The target was the hydrogenase maturation factor HypA from Planctomycetota.

Target sequence: MHEVALVESLLQSVQEHIHDSGVTGQVRRVEVVIGRLSGVVPEAFRFAFEVLSPDVLGPGCELVIREIPAVCRCRQCGAVSELSEMILYCPRCQSDDVLIEGGRDLLLQSIELDEEAESGDPRPGEPD

Starting binder: QLSEDEEAKELYIYMEVFYEIVERRMKKRGGDEELTAEELMELFERMKEAFKKYYERRRKAAAQ

This is the structural model for those sequences.
């Protein structure tokens, strides 16, 4: 289980992004995307974040986790199915002639800072 | 039954996170130094707070 190492790397990334942007302010919210095939246990990731983030980002930072599935494309029946766990067969027809795509990512999606500070991400861009 | 299985999984996850944090902090000290009792208690208290937050989120979700 490597969720603590991943959280430490995430927190360093957040600090680096804020430092490089030149923005000051308290980090209020961090959003991450976790693929269901990434091997990351979201609950472990959240526990680690809540323990470690106060020392790095200050108290009260919210973690938002968005999980995304992998996609199974069956060459036998043509179905496109979402997978929440690693299986190597079509869940519709059980054929093993499938292509598995996506769902392996762990990504820092956004960082939200207090609006009272100088412009952090006052415009984080497009909706996710 | 179902609730008991989920509690066991959550406790296991909690303990694994605890062990990983301890291990990584020991490595940062050069690997030869154990954490003091005071350091372990502080870590334990933070882990308890994280678990309380998880439990409160679960309760609120169930009430909806």
């Amino acid at each position: 289980m490597h969720e603590v190492a991943l959280v430490e790397s995430l927190l360093q990334s957040v600090q680096e992004h804020i430092h490089d942007s030149g923005v000051t302010g308290q980090v209020r919210r961090v959003e991450v995307v976790i693929g269901r095939l990434s091997g990351v246990v979201p609950e472990a990731f959240r526990f680690a974040f809540e323990v470690l983030s106060p020392d790095v980002l200050g108290p009260g930072c919210e973690l938002v986790i968005r999980e995304i599935p992998a996609v199974c494309r069956c060459r036998q029946c043509g179905a496109v199915s979402e997978l929440s766990e690693m299986i190597l067969y079509c869940p519709r027809c059980q054929s093993d002639d499938v292509l598995i795509e996506g769902g392996r990512d762990l990504l820092l999606q956004s960082i939200e800072l207090d609006e009272e500070a100088e412009s952090g991400d006052p415009r984080p861009g497009e909706p996710d | 039954q179902l609730s008991e299985d989920e509690e066991a999984k959550e406790l296991y996850i909690y303990m694994e996170v605890f062990y990983e944090i301890v291990e990584r902090r020991m490595k940062k000290r050069g690997g030869d130094e154990e954490l003091t009792a005071e350091e372990l208690m502080e870590l334990f208290e933070r882990m308890k707070e994280a678990f309380k937050k998880y439990y409160e989120r679960r309760r609120k979700a169930a009430a909806q």

All the structures and binding effects here came from computer predictions, with nothing measured at the bench.

## Candidate 1

The binder's first helix received Ile13 to Thr, Tyr14 to Ile and Glu20 to Asp. Predicted binding improved greatly, making this the incumbent.

Tyr14 had only grazed target Phe47, whereas Ile14 packed against target Glu43, Ala44 and Phe47. Thr13 traded target Phe47 for Val41, and Asp20 kept target Val4 but lost hydrogen bonds to the target backbone. Better hydrophobic packing may explain the gain, though no mutation was isolated.

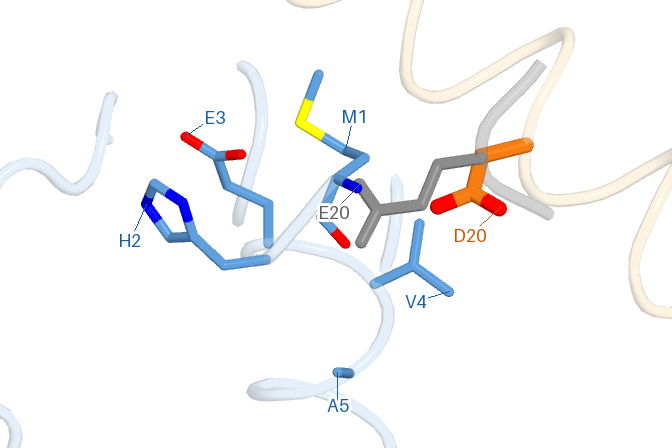
Glu20 to Asp, with the old side chain gray, the new one orange and target Met1 through Ala5 blue. These views use one predicted model apiece and draw its polar contacts as dashes; the description keeps to bonds found in a majority of the models.

## Candidate 2

One would expect the variant with Phe18 to Tyr, Met47 to Ile and Arg57 to Asp to bind far more weakly than the incumbent.

It could not be placed reliably. Arg57 had formed salt bridges with target Glu43 and Glu50, which would plausibly repel an aspartate. Both other mutations altered contacts of target Phe47.

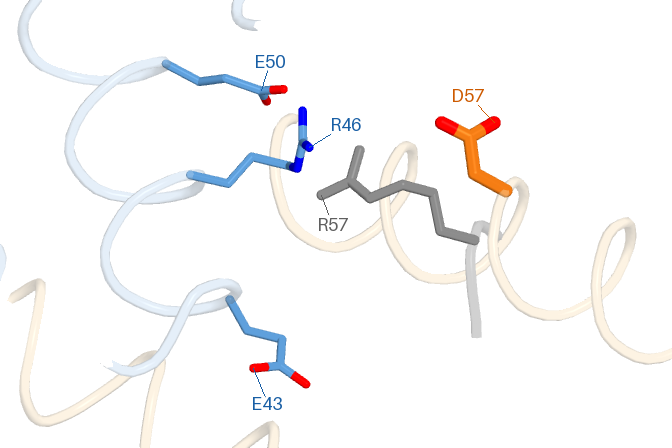
Arg57 to Asp, with target Glu43, Arg46 and Glu50.

## Candidate 3

Consider Thr13 to Arg, Asp20 to Glu and Glu49 to Lys, which left predicted binding about the same.

Arg13 added a salt bridge to target Glu3 and a hydrogen bond to the backbone of target Gly39. Glu20 lost target Met1, and position 49 stayed out of contact. The extra polar bonds brought no net benefit, and the incumbent stayed.

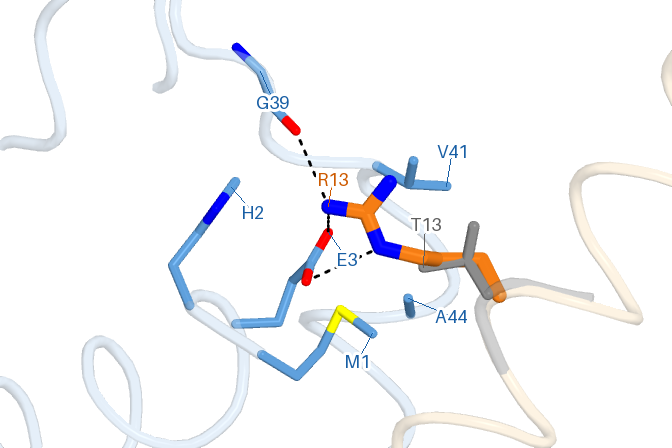
Thr13 to Arg, with target Glu3, Gly39, Val41 and Ala44.

## Candidate 4

Binding after Ile21 to Glu, Arg24 to Phe and Lys28 to Arg was predicted to fall sharply.

Ile21 had nestled among target Val4, Val51 and Leu52. Glutamate lost the Val51 contact and brought negative charge near target Glu8, just as Phe24 removed the salt bridge there. A charge in this greasy patch was probably costly.

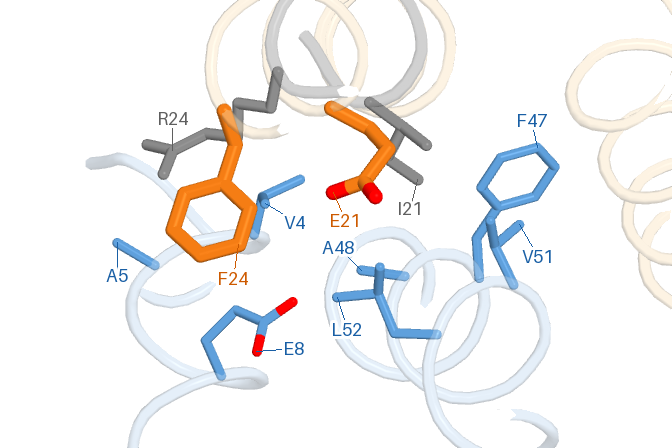
Ile21 to Glu and Arg24 to Phe, with target Val4, Glu8, Val51 and Leu52.

## Candidate 5

With Asp20 to Thr, Met47 to Asn and Arg58 to Trp, one would expect much weaker binding.

No trustworthy complex emerged. Met47 had rested on target Phe47 and Val51, a surface presumably ill suited to polar asparagine, but the other mutations may have contributed.

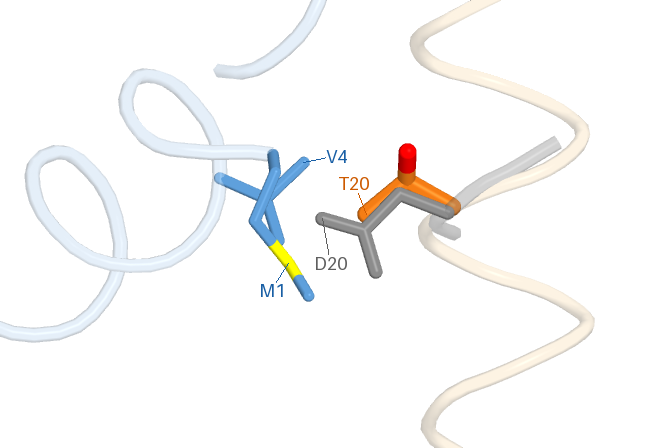
Asp20 to Thr, with target Met1 and Val4.

## Candidate 6

Take Glu10 to Lys, Glu16 to Ile and Arg57 to His, which greatly worsened modelled binding.

Lys10 gained a salt bridge to target Glu43, but Ile16 lost target Met1, and His57 kept neither of arginine's salt bridges. Histidine, shorter and mostly neutral, seemed a poor match for those acids.

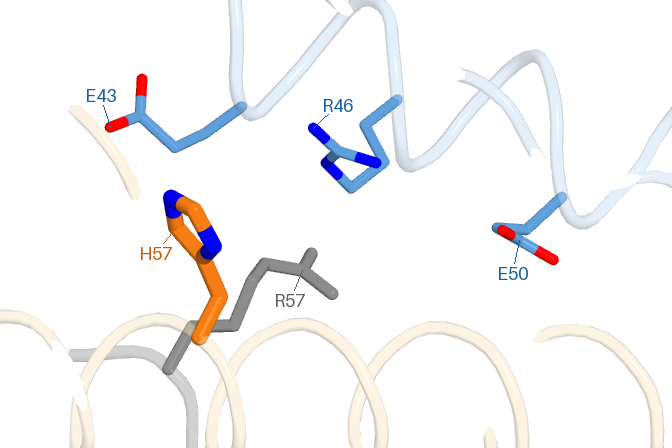
Arg57 to His, with target Glu43, Arg46 and Glu50.

## Candidate 7

After Thr13 to His, Arg25 to Ala and Arg46 to Lys, predicted binding was essentially unchanged, and the incumbent remained.

His13 hydrogen-bonded to target Glu3. Binder positions 25 and 46 both lost salt bridges to target Asp55, while Lys46 lay against target Phe47 and Val51. Those bridges therefore looked dispensable.

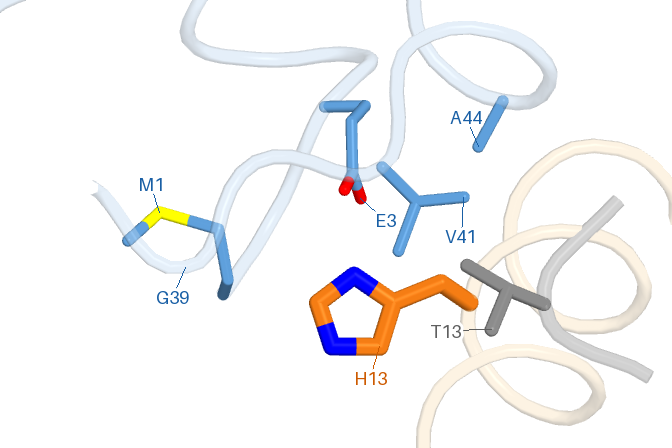
Thr13 to His, with target Glu3 and Val41.

## Candidate 8

One would expect Val17 to Trp, Arg24 to Leu and Lys28 to Glu to weaken binding severely.

Val17 had fitted among target Val4, Ala44, Phe47 and Ala48. Tryptophan touched only target Met1 and Ala44, suggesting it was too bulky for that space. Meanwhile, target Glu8 lost its partner at position 24 and acquired a like-charged neighbour in binder Glu28.

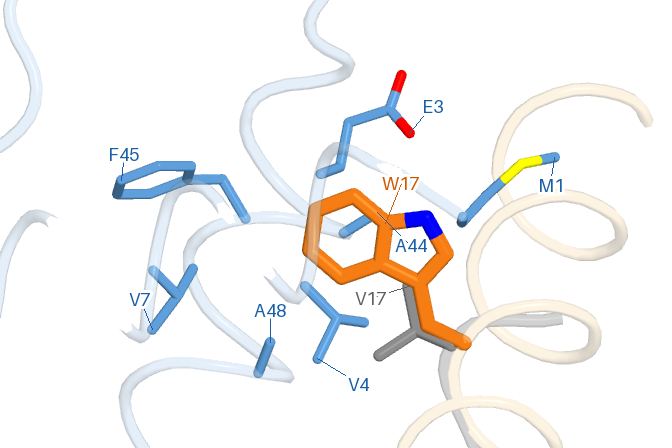
Val17 to Trp, with target Met1, Val4, Ala44 and Ala48.

## Candidate 9

Consider Phe18 to Trp, Leu43 to Gly and Arg46 to Trp, which made computed binding far worse.

Trp18 still met target Phe47, and Trp46 lay on target Glu50 and Val51. The salt bridges to target Asp55 vanished, but candidate 7 had tolerated that. Contacts thus explained little, and glycine may instead have destabilized the second helix.

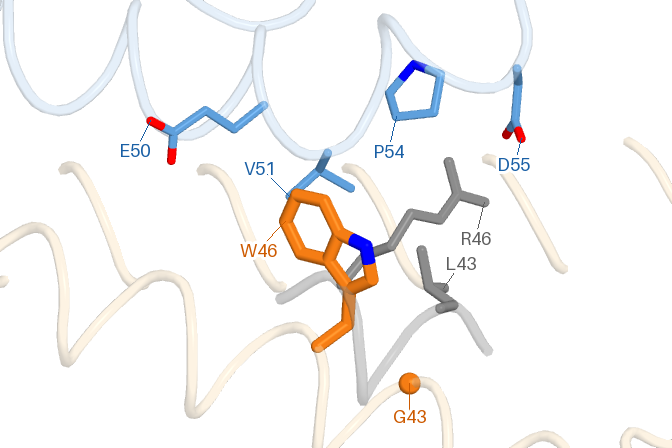
Arg46 to Trp and Leu43 to Gly, with target Glu50, Val51, Pro54 and Asp55.

## Candidate 10

Binding after Phe18 to Met, Arg46 to Asp and Lys53 to Arg was predicted to improve, and this became the incumbent.

Lys53 had scarcely reached target Glu50, whereas arginine formed a salt bridge with it. Met18 preserved packing on target Phe47. Asp46 gave up a salt bridge to target Asp55 and a hydrogen bond to the backbone of target Val51. The new bridge is a plausible source of the gain, though the mutations came together.

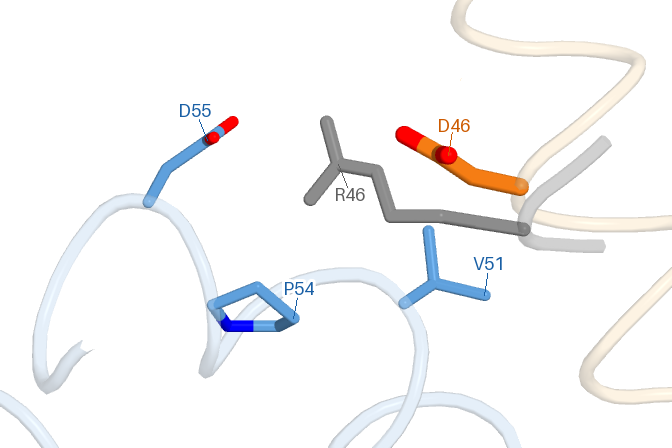
Arg46 to Asp, with target Val51, Pro54 and Asp55.

## Candidate 11

One would expect the variant with Leu2 to Val, Ile21 to Leu and Arg24 to Leu to bind about as tightly as the incumbent. It was not kept.

Val2 made no lasting contact. Leu21 retained target Val4 and Val51 and added Leu52. Leu24 exchanged its predecessor's salt bridge for packing on target Glu8 and Leu52. That tolerance suggested candidate 8 had suffered mainly from its other mutations.

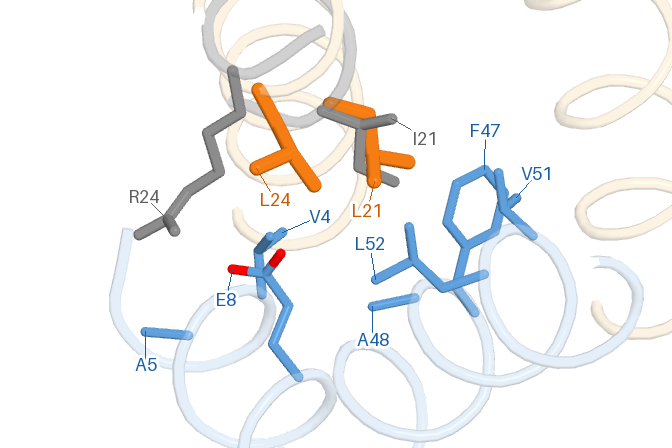
Ile21 to Leu and Arg24 to Leu, with target Val4, Glu8, Val51 and Leu52.

## Candidate 12

Now take Ile21 to Leu, Arg29 to Lys and Ala61 to Glu, which left modelled binding much as it was.

Leu21 again added target Leu52, while positions 29 and 61 stayed off the interface. Either branched hydrophobic residue seemed to suit position 21, and the incumbent stood.

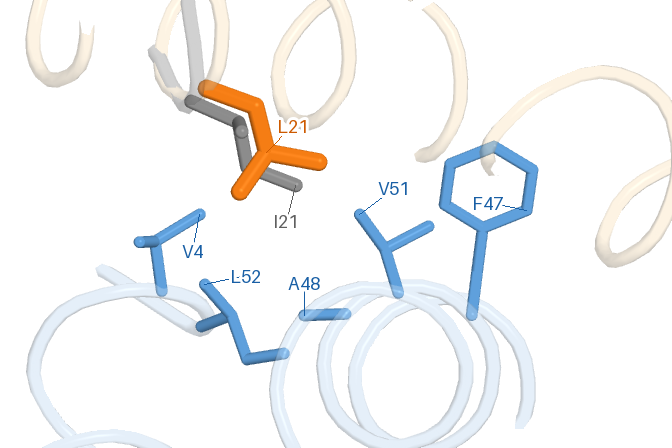
Ile21 to Leu, with target Val4, Val51 and Leu52.

## Candidate 13

After Ile14 to Asn, Asp46 to Asn and Arg57 to Phe, predicted binding dropped steeply.

The binder's placement was uncertain. Judging from the old contacts, Asn14 would offer a polar group to target Ala44 and Phe47, and Phe57 could not pair with the target's glutamates.

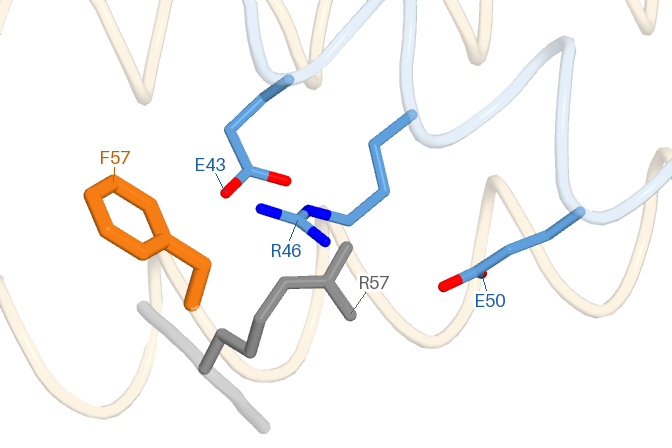
Arg57 to Phe, laid onto the earlier design's pose, with target Glu43, Arg46 and Glu50.

## Candidate 14

With Ile14 to Leu, Arg24 to Tyr and Met47 to Phe, one would expect weaker binding.

Leu14 lost touch with target Glu43, and Tyr24 replaced the salt bridge to target Glu8 with a hydrogen bond. The binder's new Phe47 kept methionine's partners, target Phe47 and Val51. No single culprit stood out.

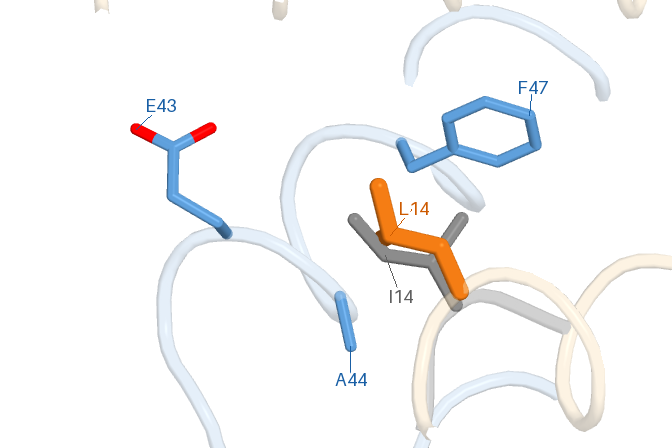
Ile14 to Leu, with target Glu43, Ala44 and Phe47.

## Candidate 15

Consider Leu43 to Val, Phe51 to Gly and Arg57 to Met, which greatly reduced predicted binding.

There was no dependable structure to inspect. Glycine removed a ring that had packed against target Phe47, and methionine removed the charge facing target Glu43 and Glu50. Either loss could have mattered.

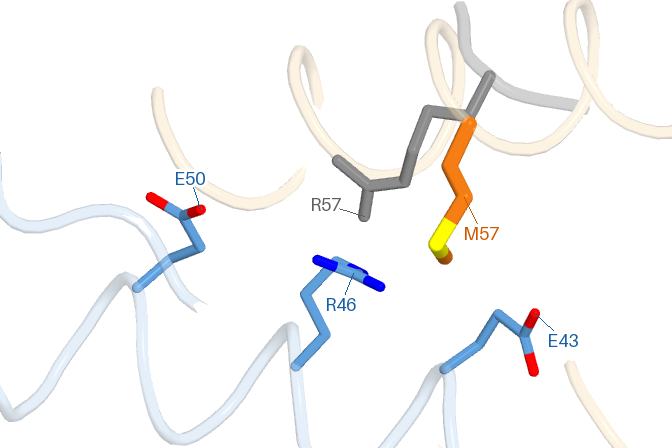
Arg57 to Met, with target Glu43, Arg46 and Glu50.

## Candidate 16

Binding after Ile14 to Leu, Arg25 to Glu and Met47 to Phe was computed to decline.

Leu14 again lost target Glu43, and Glu25 lost arginine's faint contact with target Leu52 and Asp55. The mutations shared with candidate 14 suggested a poorer fit at binder position 14, 47 or both. The missing Glu43 contact alone seemed insufficient, since candidates 11 and 12 had tolerated its loss.

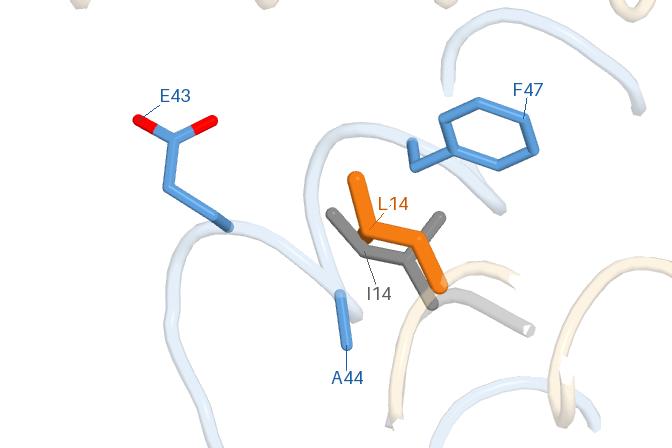
Ile14 to Leu, with target Glu43, Ala44 and Phe47.

## What the predictions favored

The best design was candidate 10, predicted to bind far better than the start. It carried Thr13, Ile14 and Asp20 from candidate 1, plus Met18, Asp46 and Arg53.

Final binder: QLSEDEEAKELYTIMEVMYDIVERRMKKRGGDEELTAEELMELFEDMKEAFKRYYERRRKAAAQ

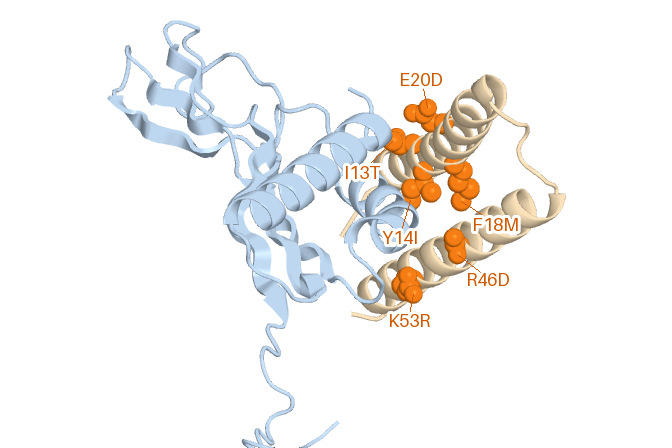
The final complex, with the target pale blue, the binder pale orange and side chains that differ from the start as orange spheres.

The predictions favored a hydrophobic core around target Phe47, supplied by binder Ile14, Val17, Met18, Met47, Ala50 and Phe51, with Ile21 covering target Val4 and Val51. A compact side chain seemed to suit position 17, and isoleucine or leucine position 21.

Beside that core, they favored arginines at binder positions 53 and 57, facing the acidic patch of target Glu43 and Glu50. Every candidate replacing Arg57 fared far worse, although each carried other mutations. The binder's edges were more forgiving: position 13 accepted threonine, arginine or histidine, position 20 either acid, and position 24 arginine or leucine. Salt bridges to target Asp55 appeared optional.

As far as grouped mutations could show, the predictions argued against polar residues in the core, bulk at position 17, Leu14 combined with Phe47 in the binder, glycine in the second helix and added negative charge near target Glu8.